Side-chain replacements in a minibinder against a DUF3127 domain-containing protein

The target is a DUF3127 domain-containing protein, modelled with this sequence: MEIIGIIKKLFDVQKFNSGFQKREIVLTTEEPYPQNILVEFIQDKIDLLVNIKPKDKVKIFINLKGREWTNSEGIIKYFNSIQGWKIEHYSRSTKTGDENKTSITSSSLSSDDFDDLPF

The starting minibinder has this sequence: SEEARIELYAEQLGKLVEEYVEEFKRAKSPEEVRNVRGQAAYEIGFFFAMVLEEMPGVDKRKVIEAFKKKARERAASHPEAAKIFLEILEALLQ

Computed backbone of the complex, before any changes:
């Protein structure tokens, strides 16, 4: 599943004491009534955001994630999230030309070096 | 009934632990173990936050100790995973 839009905001990387990390972004869809979609990138997928800046037009490949949770009274709650697993800069093209994305050239992303791991 | 509610949630945690025990068994490299640990920590942390929302004012330590007991039981077949779950749960008290 994929969504296309303009990067509105990139939040800072969140690192947890357990070693889990994520980065959230907001994508604004290009529709008559634009939607602001929160997308999270977890663990290694954070590195996909290194070349992404506000106002970039992108295609994000996503998984819809959902959980059912039951409280002690038997009340069921549902929680959804949108997890990104691939992102590419998007240029307008025909549907048969989905492969027309511009190559992204990054100045180097440094690293697997984890200077402040909280374990 | 506070104790009964805590045990109900500990049982649901136990099912989550069993799922991640299988993921830890499949992890073949230190990097894979680190990734599974991170995913487990995220889901356990989310679960704990939901429990605290449903039980305002509950003693966090009492909840975590019940969860640690359940995790030891459900991960007994994989002691390395059991250790990881206990570390994740202890970290939630900080």
């Amino acid at each position: 599943m994929e969504i296309i839009g303009i990067i509105k905001k990139l939040f800072d990387v969140q690192k947890f004491n357990s070693g889990f990390q994520k980065r959230e972004i907001v994508l604004t869809t290009e529709e008559p009534y634009p939607q602001n979609i929160l997308v999270e990138f977890i663990q290694d997928k954070i590195d996909l955001l290194v070349n992404i800046k506000p106002k970039d037009k992108v295609k994000i490949f996503i998984n819809l994630k959902g959980r059912e949770w039951t409280n002690s009274e038997g009340i069921i709650k549902y929680f959804n999230s949108i997890q990104g697993w691939k992102i590419e800069h998007y240029s307008r093209s025909t549907k048969t030309g989905d492969e027309n994305k511009t190559s992204i050239t990054s100045s180097s992303l440094s690293s697997d070096d984890f200077d402040d791991l909280p374990f | 009934s506070e104790e009964a509610r805590i045990e109900l949630y500990a049982e649901q945690l136990g099912k989550l632990v069993e799922e991640y025990v299988e993921e830890f068994k499949r992890a073949k490299s230190p990097e894979e173990v680190r990734n599974v640990r991170g995913q487990a920590a995220y889901e356990i942390g989310f679960f704990f936050a939901m429990v605290l929302e449903e039980m305002p004012g509950v003693d966090k330590r009492k909840v975590i100790e019940a969860f640690k007991k359940k995790a030891r039981e459900r991960a007994a077949s994989h002691p390395e995973a059991a250790k990881i779950f206990l570390e994740i749960l202890e970290a939630l008290l900080q």

All structures and effects on binding described here come from computed models of the complex and their scores, not from measurements.

The first variant changes binder tyrosine 42 to lysine, in helix 2, and the predicted effect is strongly positive. The tyrosine lies against target Phe20 and Lys22 and hydrogen-bonds to target Glu40. Lysine keeps the Phe20 contact, forms a salt bridge with Glu40 and hydrogen-bonds to target Ser81. A hydrocarbon stem with a charged tip probably suits this pairing of a ring and an acid. The pose also shifts: binder Gln39 reaches target Ile42 and Gln83, while binder Glu54 loses its salt bridge to target Lys77. This variant becomes the working design.

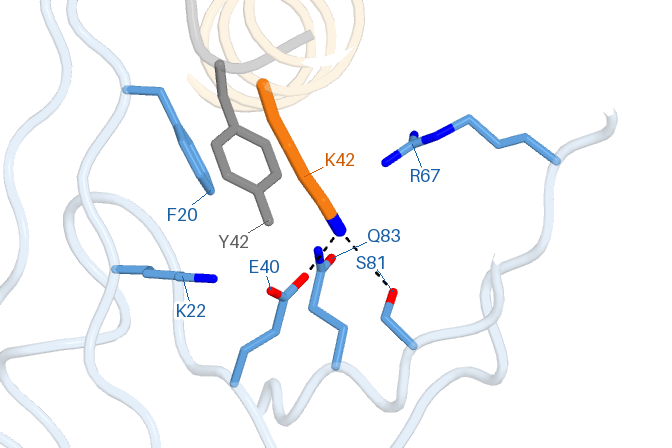
Tyrosine 42 (gray) to lysine (orange), with target residues including Phe20, Lys22, Glu40 and Ser81 in blue. Dashes in these pictures mark polar contacts in a single prediction; a bond that most other predictions lack is treated as absent in the text.

Changing methionine 50 to phenylalanine, also in helix 2, is predicted to boost binding. Methionine touches target Trp69 and Phe79; the ring keeps both and adds target Thr70, Asn71 and Lys77, suggesting that a broad, flat side chain covers this patch better. The salt bridge from binder Glu54 to Lys77 also returns. Phe50 is carried forward.

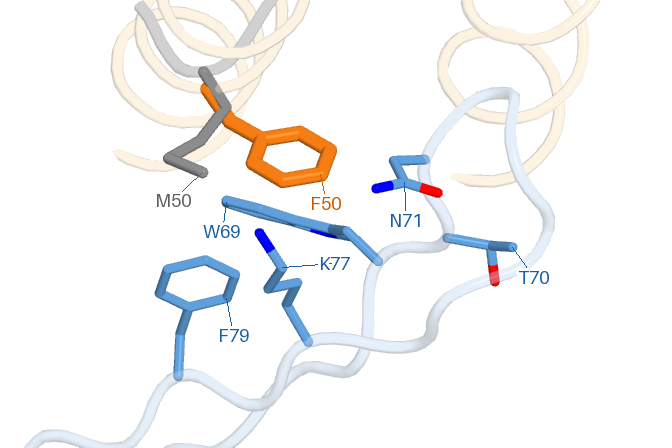
Methionine 50 to phenylalanine, with target Trp69, Thr70, Asn71, Lys77 and Phe79.

In helix 1, leucine 8 to phenylalanine scores level with the working design. Leucine touches only target Ser72, whereas the ring also reaches Thr70 and Asn71. Binder Arg5 loses its packing against Ser72, which may offset the gain. The replacement is not kept.

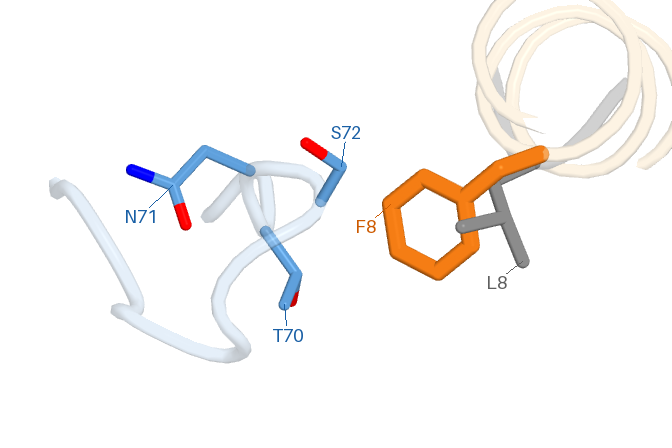
Leucine 8 to phenylalanine, with target Thr70, Asn71 and Ser72.

The variant with lysine 42 to valine scores far below the working design. Valine still touches target Phe20, but this short, nonpolar side chain cannot bond to Glu40 or Ser81. Binder Gln39 also lets go of target Ile42 and Gln83. Hydrophobic contact alone seems insufficient here, and Lys42 stays.

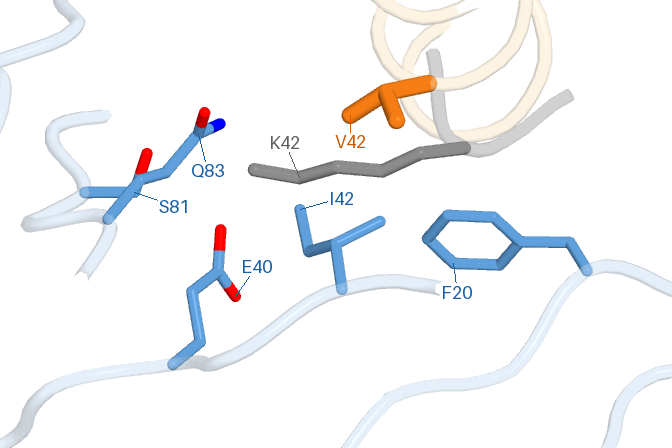
Lysine 42 to valine, with target Phe20, Glu40, Ile42, Ser81 and Gln83.

For alanine 91 to asparagine, in helix 4, the predicted effect is neutral. Both side chains only graze target Asn17 and Ser18, and the new amide finds no hydrogen bond to the target. The working design keeps alanine.

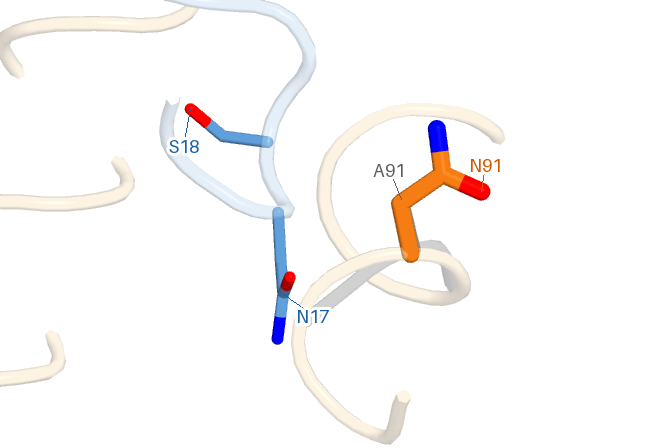
Alanine 91 to asparagine, with target Asn17 and Ser18.

Next door, leucine 92 to methionine leaves predicted binding about the same. Leucine rests against target Ser18, which methionine merely brushes. Binder Ala91 gains contact with target Asn17 and Ser18, while binder Ala41 loses packing against target Ser18 and Phe20. These shifts may cancel, and Leu92 remains.

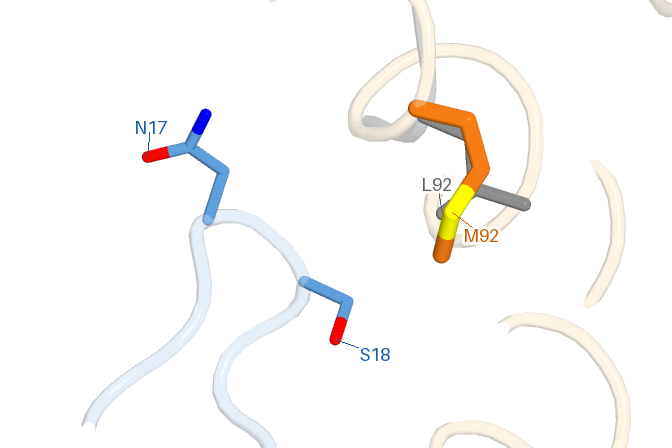
Leucine 92 to methionine, with target Asn17 and Ser18.

Changing glutamine 12 to phenylalanine, in helix 1, is predicted to diminish binding sharply. Glutamine both touches target Thr70 and hydrogen-bonds to its backbone. The ring preserves the contact but has no polar group for the bond, a likely reason for the drop. Packing is also lost between binder Tyr9 and target Ser72, and between binder Phe50 and target Lys77. Gln12 is retained.

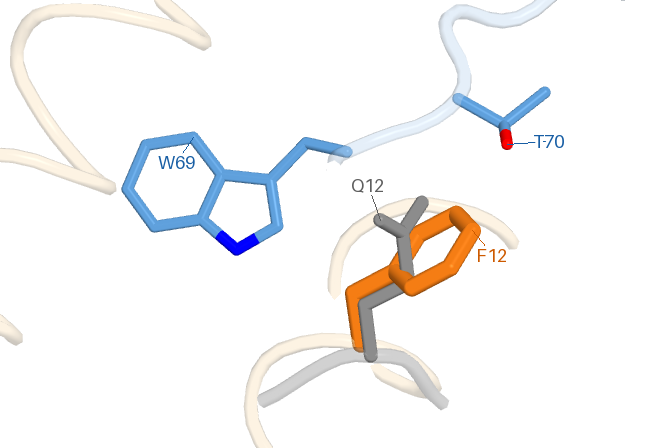
Glutamine 12 to phenylalanine, with target Trp69 and Thr70.

Near the start of helix 1, arginine 5 to asparagine makes no appreciable difference to the score. Asparagine still sits against target Ser72 but lacks the hydrogen bond that arginine makes to it. That bond apparently contributes little, so hydrogen bonds should not all be valued equally. The working design is unchanged.

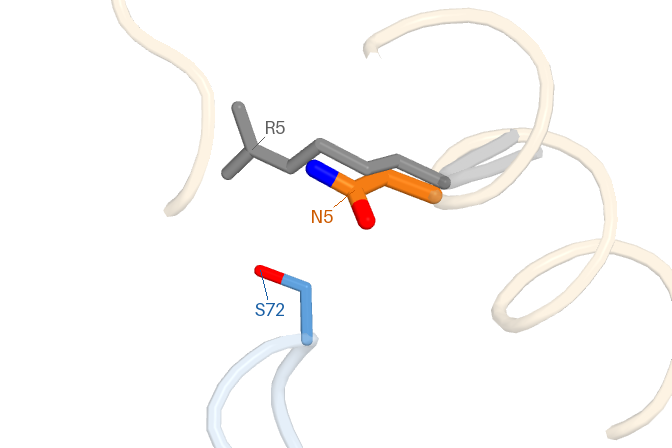
Arginine 5 to asparagine, with target Ser72.

With glutamate 54 to arginine, in helix 2, the predicted effect is strongly negative. Glutamate lies against target Asn71, hydrogen-bonds to it and forms a salt bridge with target Lys77. The variant cannot be placed reliably on the target, so its contacts are unknown. Putting a positive charge beside Lys77 plausibly turns attraction into repulsion. Glu54 stays.

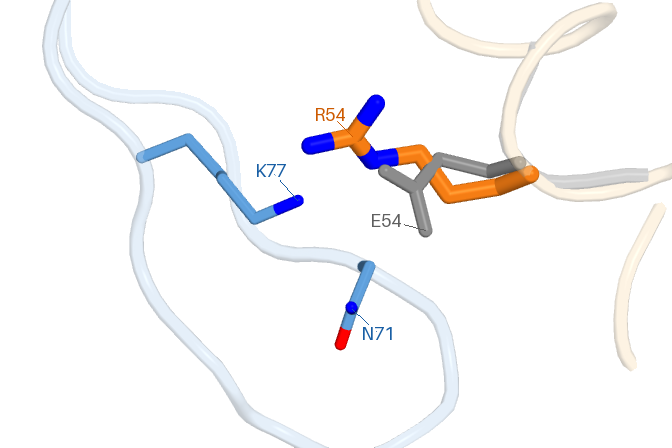
Glutamate 54 to arginine, with the variant overlaid on the earlier design's pose beside target Asn71 and Lys77.

A variant combining glutamine 39 to glutamate with phenylalanine 46 to methionine, both in helix 2, scores on a par with the working design. Glutamate preserves both the contact with target Ile42 and the hydrogen bond to target Gln83, as its similar shape would suggest. Binder position 46 trades target Phe16 and Phe20 for Trp69. The separate effects are unknown, and neither replacement is adopted.

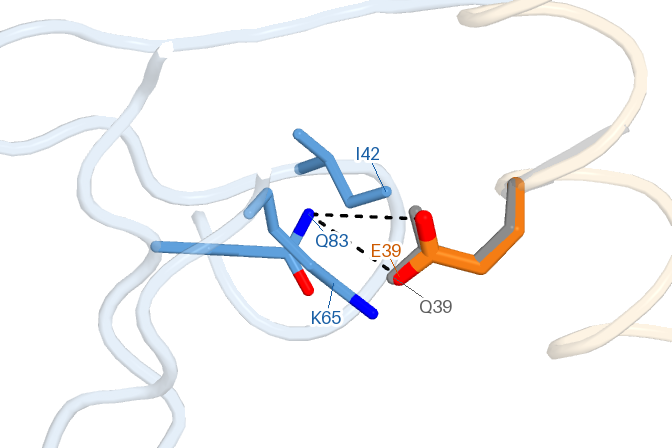
Glutamine 39 to glutamate, with target Ile42, Lys65 and Gln83.

Lysine 42 to histidine is far inferior by the score. Histidine touches target Phe20 and Glu40, but a hydrogen bond to Glu40 replaces the salt bridge, and the bond to target Ser81 disappears. Histidine is mostly uncharged at neutral pH, so this result, like those for tyrosine and valine, points to the value of a positive charge. The working design keeps lysine.

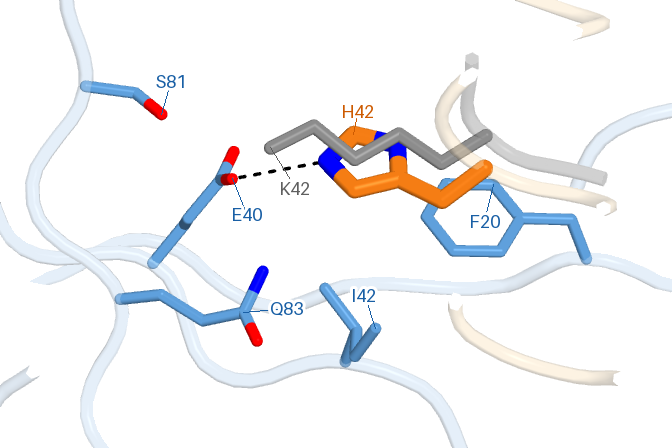
Lysine 42 to histidine, with target Phe20, Glu40 and Ser81.

Changing arginine 34 to lysine, in helix 2, has a neutral predicted effect. Either residue forms a salt bridge with target Asp44, which appears indifferent to the group supplying the charge. Arg34 is left in place.

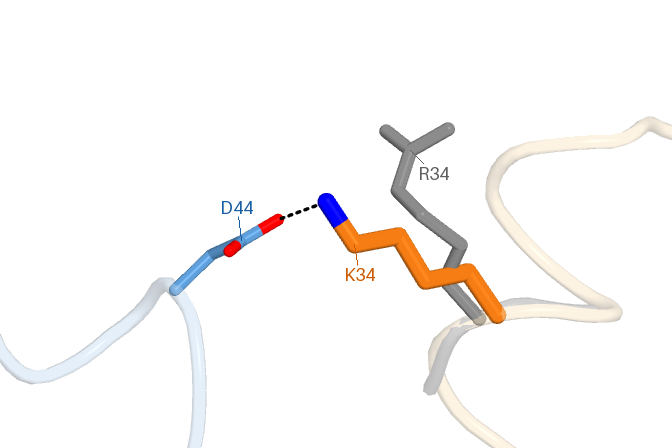
Arginine 34 to lysine, with target Asp44.

Together, lysine 42 to tryptophan and glutamate 54 to histidine are predicted to diminish binding greatly. Tryptophan spreads over target Phe20, Glu40 and Ser81 and hydrogen-bonds to Glu40, but cannot form a salt bridge. Histidine stays against target Asn71 without the hydrogen bond to it or the salt bridge to target Lys77. Losing both charge pairs probably matters, though the cost cannot be divided between the replacements. Both are discarded.

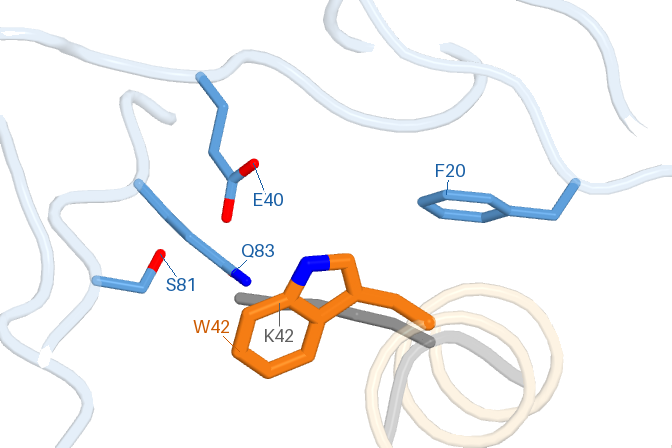
Lysine 42 to tryptophan, with target Phe20, Glu40, Ser81 and Gln83.

Alanine 41 to tyrosine, in helix 2, scores below the working design. Alanine nestles against target Ser18 and Phe20, and its backbone hydrogen-bonds to Ser18. Tyrosine extends the contact to target Phe16, but the backbone bond is gone. The bulky ring may prevent the close approach that this bond needs, and Ala41 is kept.

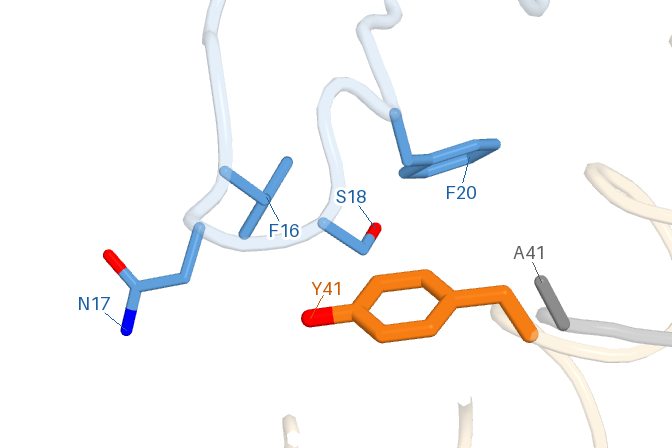
Alanine 41 to tyrosine, with target Phe16, Asn17, Ser18 and Phe20.

For leucine 16 to tryptophan, in helix 1, the predicted effect is negative. Leucine scarcely reaches target Arg67, whereas tryptophan lies against it, and binder Glu31 gains a salt bridge to target Lys45. These added contacts do not explain the decline. Leu16 stays.

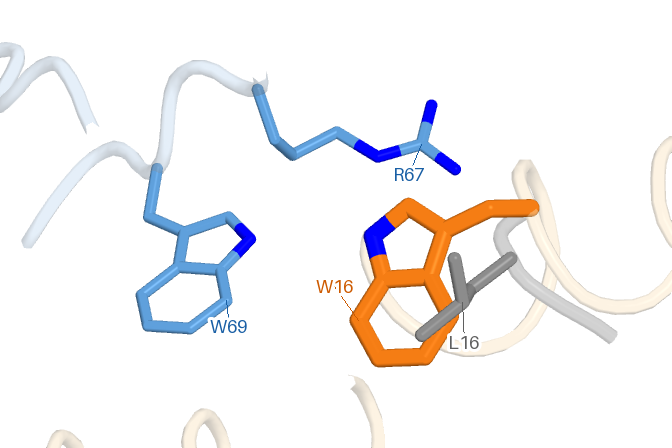
Leucine 16 to tryptophan, with target Arg67 and Trp69.

Glutamate 54 to methionine, combined with leucine 92 to arginine, scores far below the working design. Methionine remains against target Asn71 but makes neither the hydrogen bond to it nor the salt bridge to target Lys77. Arginine gives up leucine's contact with target Ser18 and only skims target Phe16, while binder Ala41 loses packing against target Ser18 and Phe20. The missing acid is a plausible cause, in line with the earlier variants at position 54, but the arginine may contribute too. Neither replacement is carried forward.

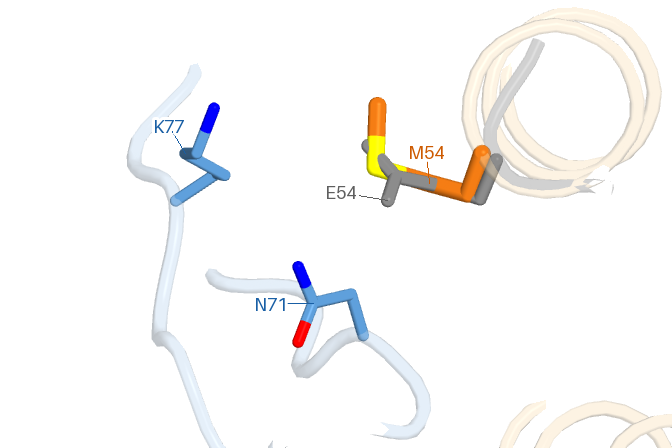
Glutamate 54 to methionine, with target Asn71 and Lys77.

Pairing glutamine 39 to methionine with glutamate 43 to glutamine, both in helix 2, gives a variant that is inferior by the score. Methionine touches target Ile42 and Gln83 but gives up the hydrogen bond to Gln83. At binder position 43, glutamate lies against target Arg67 and forms a salt bridge with it, whereas glutamine makes only a hydrogen bond. Either change could be responsible, and neither replacement is kept.

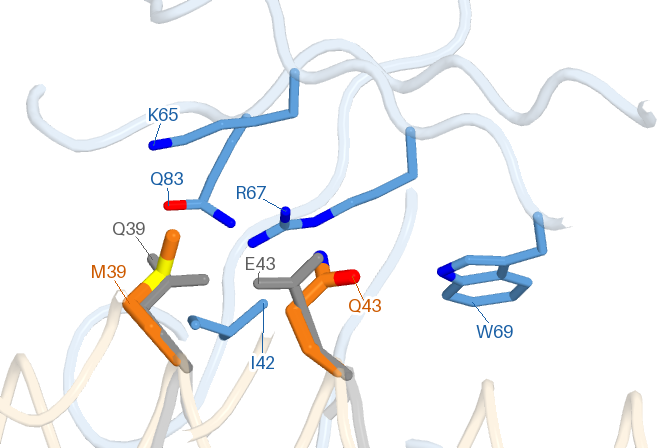
Glutamine 39 to methionine and glutamate 43 to glutamine, with target Ile42, Arg67 and Gln83.

A variant with leucine 8 to serine and glutamate 43 to tryptophan is superior by the score. Serine loses leucine's contact with target Ser72 and has no consistent partner on the target. Tryptophan gives up the salt bridge to target Arg67 but lies across target Lys65, Arg67, Trp69, Phe79 and Ser81. Its large ring system may suit this mixture of aromatic and positively charged side chains, although neither replacement is tested alone. Elsewhere, binder Leu16 and Tyr20 engage Arg67 and binder Glu31 pairs with target Lys45, while binder Lys42 loses its hydrogen bond to Ser81. Both replacements enter the working design.

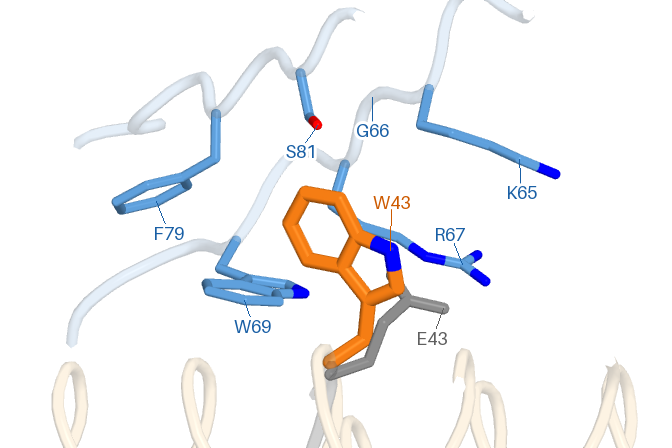
Glutamate 43 to tryptophan, with target Lys65, Arg67, Trp69, Phe79 and Ser81.

Changing leucine 16 to isoleucine along with glutamate 54 to histidine is predicted to diminish binding. The contact at binder position 16 moves from target Arg67 to Trp69. Histidine again touches target Asn71 without bonding to it or to Lys77, and binder Trp43 loses contact with target Ser81. Binder Lys42 regains its hydrogen bond to Ser81, but this apparently does not compensate. Loss of the acid is once more a likely cause, though the isoleucine's share is unknown. Both replacements are set aside.

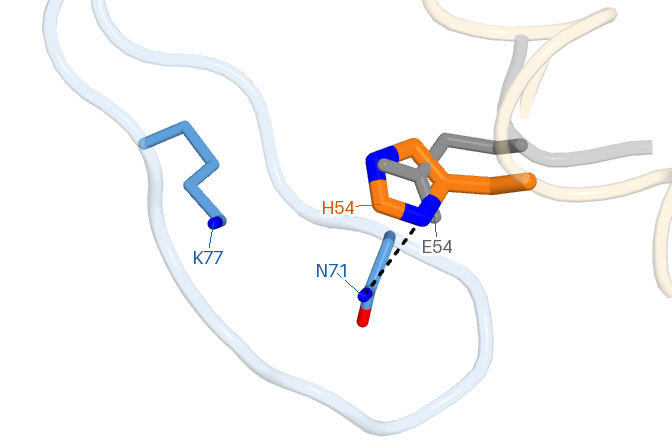
Glutamate 54 to histidine, with target Asn71 and Lys77.

The best design overall carries leucine 8 to serine, tyrosine 42 to lysine, glutamate 43 to tryptophan and methionine 50 to phenylalanine. It scores far above the starting design, and its interface is predicted with confidence. Its sequence is: SEEARIESYAEQLGKLVEEYVEEFKRAKSPEEVRNVRGQAAKWIGFFFAFVLEEMPGVDKRKVIEAFKKKARERAASHPEAAKIFLEILEALLQ

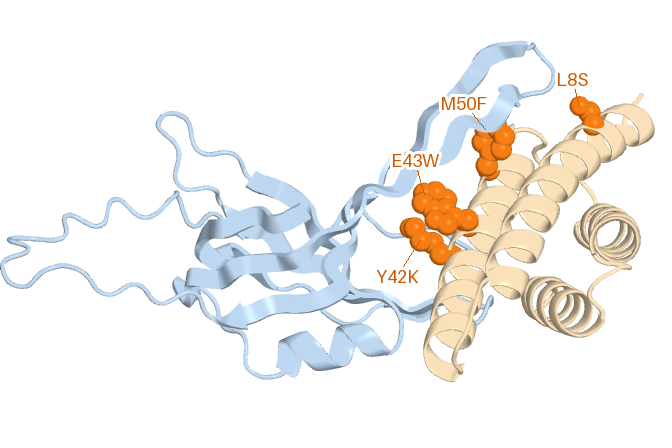
The whole final complex, with the target in pale blue, the binder in pale orange and the side chains that differ from the start as orange spheres.

Against this target, the predictions favor an interface carried mainly by binder helix 2, with aromatic side chains set between charge pairs. Binder position 42 does best with lysine, which rests on target Phe20 and pairs with Glu40. Position 54 does best with glutamate, bonded to target Asn71 and Lys77. Between them, phenylalanine at 50 covers target Trp69 and Phe79, and tryptophan at 43 extends that cover toward Arg67, though its support comes only from a variant that also has serine at 8. The models also prefer a small residue at binder position 41, close to target Ser18, and glutamine at position 12, able to hydrogen-bond to the backbone of target Thr70.

The predictions argue against an uncharged side chain at binder position 42, against removing or reversing the charge at 54, and against bulky rings at 12, 16 and 41. Positions 5, 8, 34, 91 and 92 tolerate the single replacements tried, without benefit. Extra contact alone is therefore a poor guide: in these models a larger side chain pays off only at some sites, and what it touches must be weighed against the bonds it displaces.